# Reading a minibinder's interface with a DinB family protein

The starting design is a 63-residue minibinder that lays its second helix against a DinB family protein from Cytophagales. Every structure and binding effect here is a prediction, and none has been measured.

Target sequence: MSLIKEYKELRFQLVKLLDWEGAHVNFETAIKGIPSGMRYIKHENYPYSIWELIEHMRISQFDILDFCINPDYKEMAWPDKYWPSDSNPKYENEWGKSIERFNDDLQMIKDLAQNSKIDLFTKIPHGDGQTYLREILLVADHNAYHVGQIVLLRKILGIWN

Starting binder: MRPLSKDELFRAMARALGLDPDDPDAIERVKIFLARAIFGREPPVDPDSELGQLLAQARAYFQ

The two are predicted to dock like this:
């Protein structure tokens, strides 16, 4: 059994996990076809709109990516800085920009997982003992959690195909 | 045993960290501690301690 072959398999499975559609949908499918009038609607029994969930996912994913790659990383105040400050964005194009930035950062995390020059088991130099592997798994875990919430909310709102 | 409100939770955590709960700078430091703890960047907190129980409430509050 080759360690090189096992390591290549690990990187492949991480990339798949980040964007996998197996028993449940991925982010792209979860947000596809949301009517523009439903983006900011809050159900009385749930505190977040689809917009708030998407922007929360983007911010949280960016924070994890920034922690991995930026030696000048600075902690943000939780929870306030991990959610949008307003229930509606100030500008109409922020919906599309949030999704675009989420997808761009997700691709950067996939690139990190595939980069053969980075040992995934190495501790991030400016961290507190966290490995790159641990942070990539955290992204996959957190994204899957909120994708599930988005799909559920769409079902409650009557806008899931 | 009633769950704490968000503000009660932050004030209780400030006190457990040895900070003045009426100081706005102390509440900001609690929120930074929370960011580190939630993302697993703090040393583990004893779950049976007051701070550990408050941290568990914080996780549950913002799901």
């Amino acid at each position: 059994m080759s360690l090189i072959k096992e390591y290549k398999e690990l990187r492949f499975q991480l990339v798949k996990l980040l964007d996998w559609e197996g028993a449940h949908v991925n982010f792209e499918t979860a947000i596809k076809g949301i009517p523009s009038g439903m983006r900011y609607i809050k159900h009385e029994n749930y505190p977040y709109s689809i917009w708030e969930l998407i922007e929360h996912m983007r911010i949280s994913q960016f924070d994890i990516l920034d922690f991995c790659i930026n030696p000048d990383y600075k902690e943000m105040a939780w929870p306030d800085k991990y959610w949008p400050s307003d229930s509606n964005p100030k500008y109409e194009n922020e919906w599309g920009k949030s999704i675009e930035r989420f997808n761009d950062d997700l691709q950067m995390i996939k690139d990190l997982a595939q980069n053969s020059k980075i040992d995934l088991f190495t501790k991030i130099p400016h961290g507190d003992g966290q490995t790159y592997l641990r942070e990539i798994l955290l992204v996959a875990d957190h994204n899957a959690y909120h994708v599930g919430q988005i799909v559920l909310l769409r079902k409650i709102l009557g806008i899931w195909n | 045993m009633r769950p704490l409100s968000k503000d009660e939770l932050f004030r209780a955590m400030a006190r457990a960290l040895g900070l003045d709960p009426d100081d706005p700078d102390a509440i900001e430091r609690v929120k930074i501690f929370l960011a580190r703890a939630i993302f697993g960047r703090e040393p583990p907190v004893d779950p049976d301690s007051e701070l550990g129980q408050l941290l568990a409430q914080a996780r549950a509050y913002f799901q």

The binder's Lys31, Leu34, Ile38 and Phe62 gather around the target's Trp78. Binder Phe39 rests on target Ile64, Tyr82 and Leu138, while binder Arg36 and Arg41 reach acidic side chains. Substitutions always refer to the binder, and each candidate is compared with the best design so far.

## Candidate 1

Q: If you tried Leu34→Phe, Arg36→Tyr and Gln63→Leu, what would you expect for binding?

A: A large predicted decline, with no reliable bound structure. In helix 2, Leu34 sits against target Trp78, and Arg36 pairs with target Glu75 and Asp128. The terminal Gln63 hydrogen-bonds to target Tyr145. Removing charge and hydrogen bonding may both hurt.

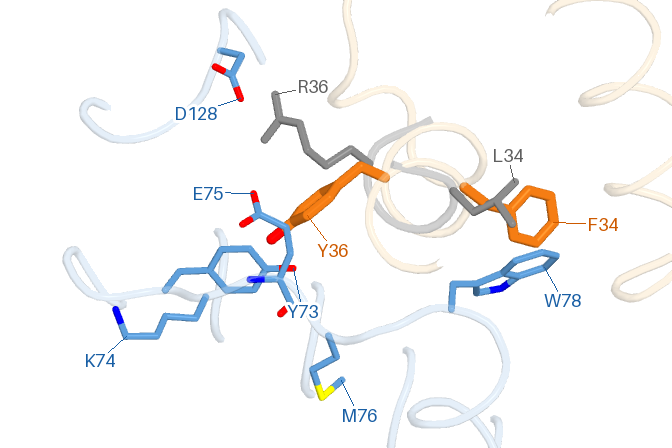
Arg36→Tyr and Leu34→Phe, overlaid on the earlier pose near target Glu75, Trp78 and Asp128, with old side chains gray, new ones orange and target residues blue. Throughout, dashed lines are the polar contacts of just the one model drawn; the text follows the consensus of the predictions, so the two can differ.

## Candidate 2

Q: Going by the prediction, would you regret ordering Ile32→Leu, Leu34→Ile and Phe39→Arg?

A: Not really; predicted binding is about the same. Along helix 2, Leu32 loses touch with target Met76, Ile34 still meets Trp78, and Arg39 trades hydrophobic packing for a salt bridge to Asp63. The binder's Arg36 loses its salt bridges, so gains and losses may cancel.

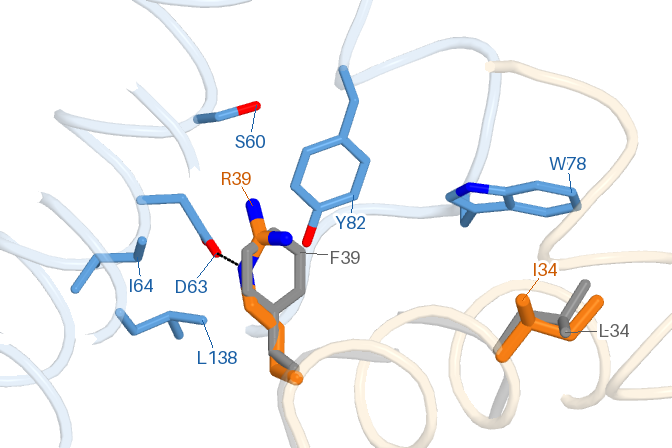
Phe39→Arg and Leu34→Ile near target Asp63, Ile64 and Trp78.

## Candidate 3

Q: Do Lys31→Gly and Leu34→Lys strengthen predicted binding?

A: No, it weakens sharply, and the model cannot place the binder with confidence. Glycine gives up Lys31's salt bridge to target Asp80 and may loosen helix 2. Lysine at 34 puts a charge where leucine covers the target's Trp78.

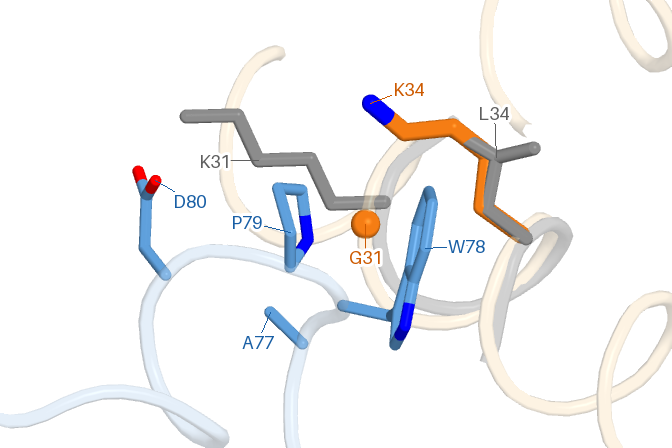
Lys31→Gly and Leu34→Lys near target Trp78 and Asp80.

## Candidate 4

Q: Is the variant with Ile38→Trp and Phe39→Arg predicted to be a stronger binder?

A: No, it should bind about as well. Trp38 packs against target Trp78 as isoleucine does, so this helix 2 site seems to tolerate bulk. Arg39 reaches target Asp63 and keeps Ile64, but lets go of Tyr82 and Leu138.

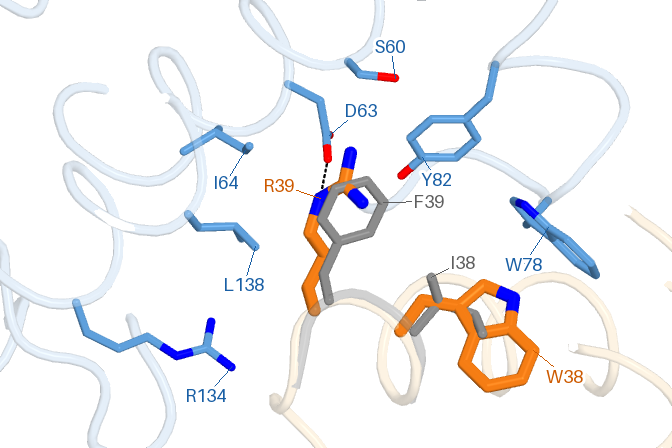
Phe39→Arg and Ile38→Trp near target Asp63, Ile64 and Trp78.

## Candidate 5

Q: What would you anticipate from Glu28→Tyr, Gly40→Gln and Arg41→Leu?

A: A steep fall in predicted binding, without a dependable pose. Glu28 in helix 2 and Gly40 in the following loop only graze the target. Their neighbor in the interface, Arg41, bridges to target Asp63 and Glu135 and hydrogen-bonds to Tyr73. Leucine can do neither, making it a plausible culprit.

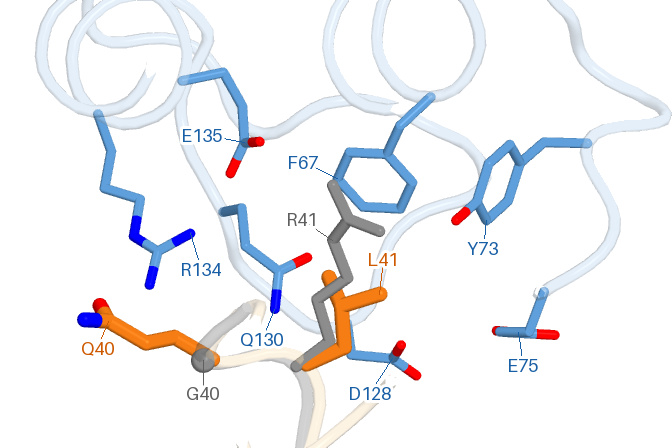
Arg41→Leu and Gly40→Gln, overlaid on the earlier pose near target Tyr73, Arg134 and Glu135.

## Candidate 6

Q: Would the modelled binding make you regret Arg36→Ser and Phe39→Asn?

A: Probably; it gets worse. Ser36 offers a backbone hydrogen bond to target Glu75 in place of arginine's salt bridges. Asn39 hydrogen-bonds to target Tyr82 but abandons the hydrophobic packing. Short polar groups seem poor replacements for these larger side chains.

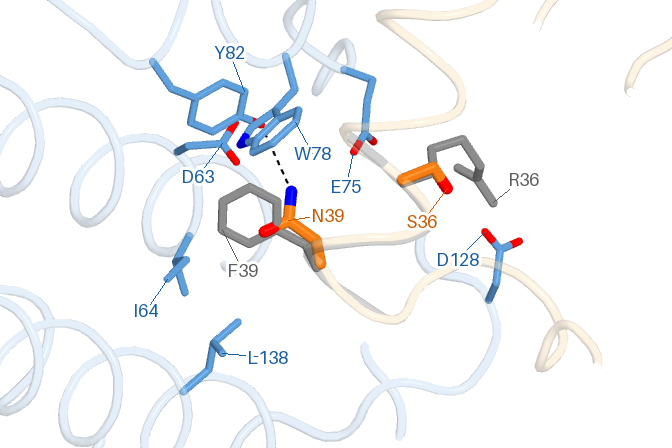
Phe39→Asn and Arg36→Ser near target Glu75, Tyr82 and Asp128.

## Candidate 7

Q: Do Phe39→Ile, Phe62→Leu and Gln63→Phe bring stronger computed binding?

A: No, it is far weaker, and no convincing complex emerges. Phe62, in helix 3, lies on target Trp78 and Pro79. Shrinking both phenylalanines may thin the packing, and Phe63 cannot keep the hydrogen bond to target Tyr145.

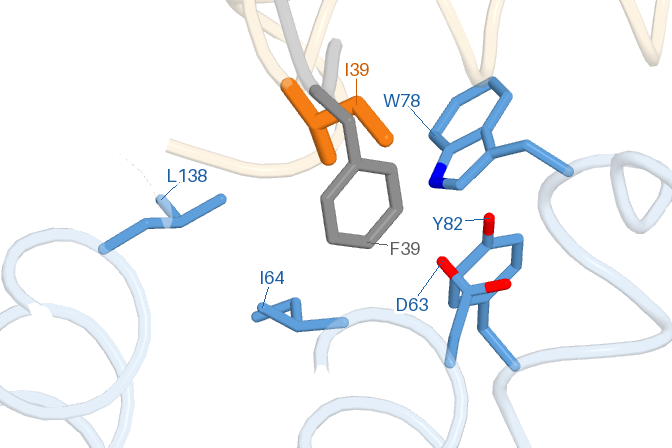
Phe39→Ile near target Ile64, Tyr82 and Leu138.

## Candidate 8

Q: Is the variant with Arg41→Lys and Phe62→Leu a stronger binder in the model?

A: No, it is much weaker. Lys41 keeps target Phe67 and Gln130 and finds Glu75, but loses Asp63, Glu135 and Tyr73. Leu62 keeps target Trp78 but loses Pro79. Arginine's broad charged tip and the aromatic ring may each matter.

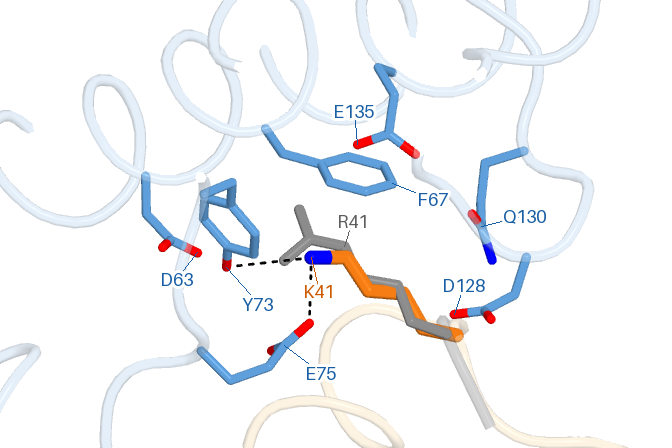
Arg41→Lys near target Asp63, Glu75 and Glu135.

## Candidate 9

Q: If you tried Ala35→Phe, Arg36→Lys and Phe62→Leu, what prediction would you expect?

A: A large decline in binding, with the pose uncertain. Ala35, in helix 2, just brushes target Met76, Trp78 and Tyr82, and a ring may not fit there. Lys36 preserves the charge, but Leu62 again removes a ring, so the blame stays open.

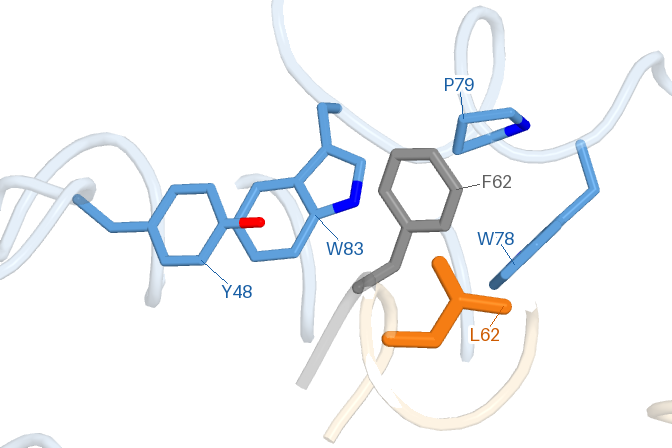
Phe62→Leu, overlaid on the earlier pose near target Trp78 and Pro79.

## Candidate 10

Q: On predicted binding, would you regret Leu34→Tyr, Phe39→Tyr and Arg41→Lys?

A: Probably; it gets far worse, leaving no trustworthy pose. The tyrosines bring hydroxyl groups to hydrophobic sites by target Trp78 and Ile64, and lysine may again fall short of arginine's contacts.

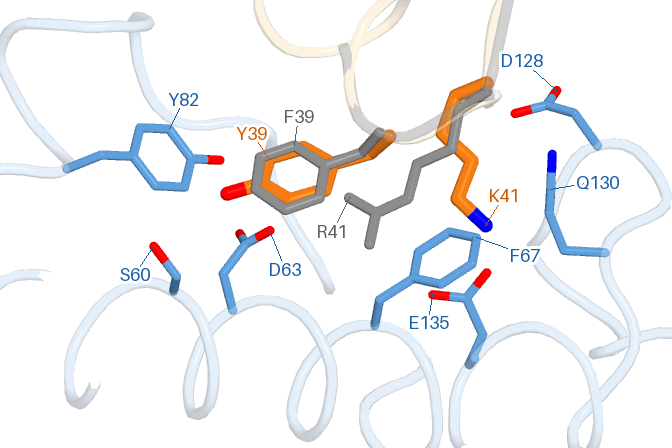
Phe39→Tyr and Arg41→Lys, overlaid on the earlier pose near target Asp63, Tyr82 and Glu135.

## Candidate 11

Q: Do Glu28→Leu, Lys31→Tyr and Arg41→Phe strengthen modelled binding?

A: No, it weakens greatly, and the binder's placement is unresolved. Position 28 hardly meets the target. The other substitutions remove positive charges facing target Asp80, Asp63 and Glu135, which aromatic rings probably cannot replace.

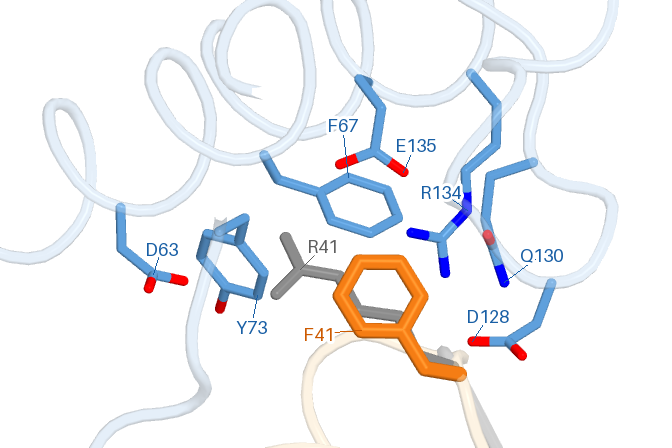
Arg41→Phe, overlaid on the earlier pose near target Asp63, Phe67 and Glu135.

## Candidate 12

Q: Is the variant with Phe10→Val and Ala35→Tyr expected to bind more strongly?

A: No, far more weakly, with no credible docking. Valine shortens the helix 1 side chain that rests on target Pro79. Tyrosine, like phenylalanine before it, may overcrowd position 35.

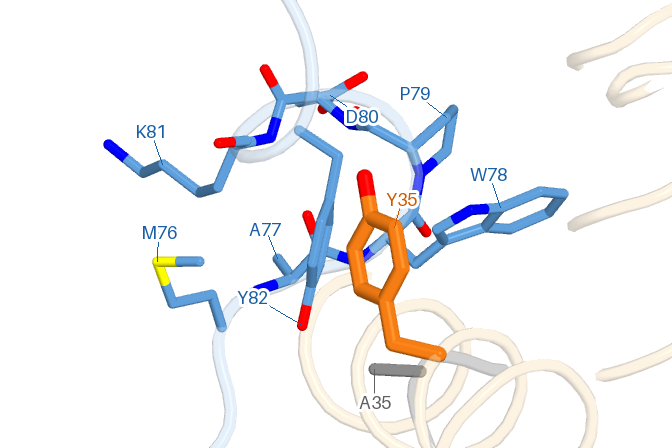
Ala35→Tyr, overlaid on the earlier pose near target Met76, Trp78 and Tyr82.

## Candidate 13

Q: What would you anticipate from Phe39→Arg with Phe62→Tyr?

A: An improvement in predicted binding, making this the best design so far. Arg39 bridges to target Asp63 and Glu135 while packing on Ile64 and Leu138, despite the like charge of Arg134 nearby. Binder Arg41 swaps Asp63 for Glu75, and Tyr62 keeps target Trp78 and Pro79. Arg39 brought no gain with its earlier partners, so the credit belongs to the pair, and both carry forward.

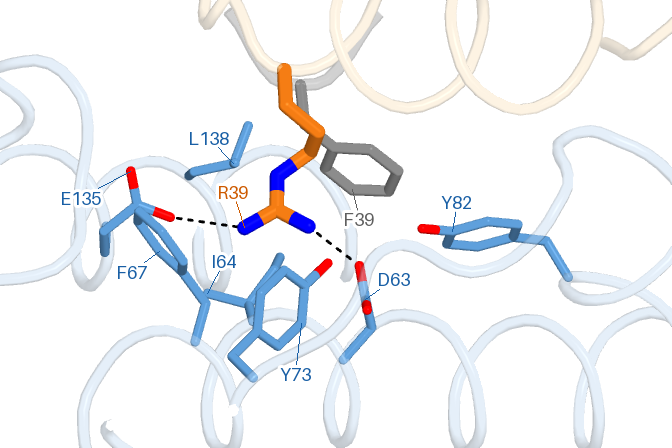
Phe39→Arg near target Asp63, Ile64, Glu135 and Leu138.

## Candidate 14

Q: Would the prediction make you regret adding Ala35→Val, Ile38→Met and Tyr61→Arg?

A: No, predicted binding improves, and all three join the best design so far. Val35 packs against target Glu75, Trp78 and Tyr82, apparently filling space that alanine leaves open. Met38 stays on Trp78, and position 61 in helix 3 still only skims Tyr48. Binder Lys6 takes over the Asp80 salt bridge from Lys31, and Gly40 gains a backbone hydrogen bond to target Arg134. Valine is an appealing explanation, but it is not tested alone.

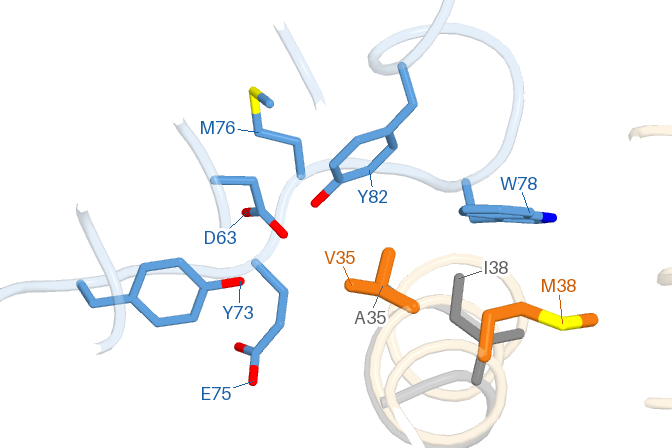
Ala35→Val and Ile38→Met near target Glu75, Trp78 and Tyr82.

## Candidate 15

Q: Do Arg41→His and Tyr62→Asn bring stronger predicted binding?

A: No, it drops sharply. His41 keeps target Phe67 and Gln130 but loses the Glu135 salt bridge, and binder Gly40's hydrogen bond disappears. Asn62, like leucine earlier, touches target Trp78 but misses Pro79. Both replacements probably lack the reach.

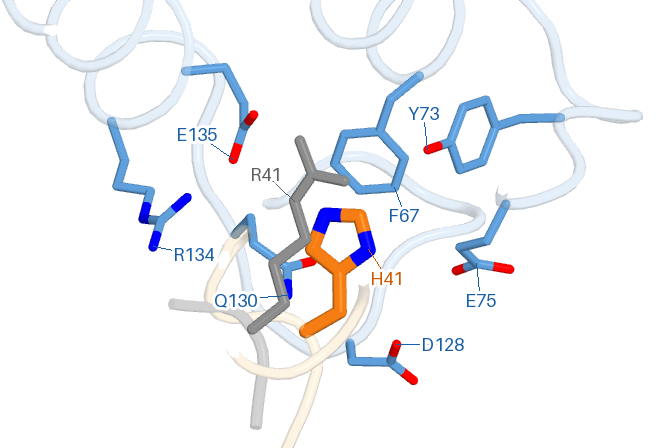
Arg41→His near target Phe67, Gln130 and Glu135.

## Candidate 16

Q: Is the variant with Arg36→Pro and Arg41→Tyr computed to be a stronger binder?

A: No, it is far weaker, with no settled pose. Neither new residue can form arginine's salt bridges to target Glu75, Asp128 or Glu135, and proline may also distort helix 2.

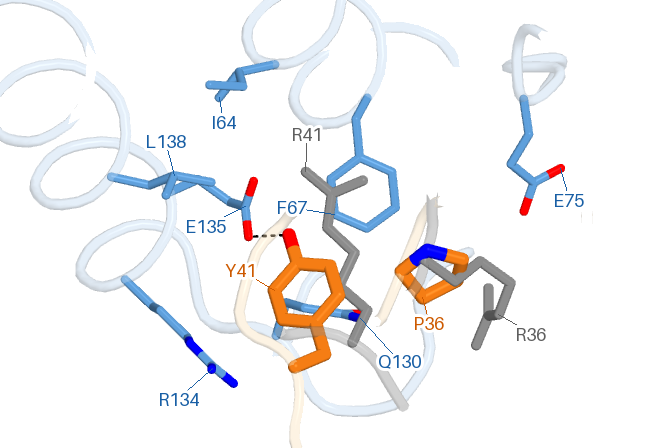
Arg41→Tyr and Arg36→Pro, overlaid on the earlier pose near target Phe67, Glu75 and Glu135.

## What this target wants

The best design overall is candidate 14, carrying Ala35→Val, Ile38→Met, Phe39→Arg, Tyr61→Arg and Phe62→Tyr. It is predicted to bind far better than the start, with a confidently modelled interface.

Final binder: MRPLSKDELFRAMARALGLDPDDPDAIERVKIFLVRAMRGREPPVDPDSELGQLLAQARARYQ

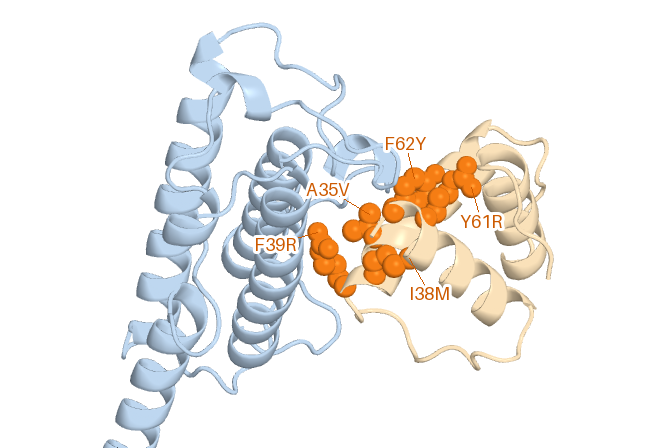
The final complex, with the target pale blue, the binder pale orange and the side chains that differ from the start shown as orange spheres.

The predictions favor a close hydrophobic fit around the target's Trp78: leucine or isoleucine at binder position 34, a compact valine at 35, a nonpolar side chain such as methionine at 38, and an aromatic ring at 62 that also reaches target Pro79.

They also favor long, positive side chains facing the target's acidic residues. Binder Arg36 serves Glu75 and Asp128, Arg39 reaches Asp63 while covering Ile64 and Leu138, and Arg41 pairs with Glu135 while lying on Phe67. A binder lysine, at 6 or 31, meets Asp80.

The predictions disfavor rings at 34 or 35, smaller side chains at 62, and replacing Lys31, Arg36 or Arg41. Because every candidate combines substitutions, these preferences are inferred from patterns rather than established one position at a time.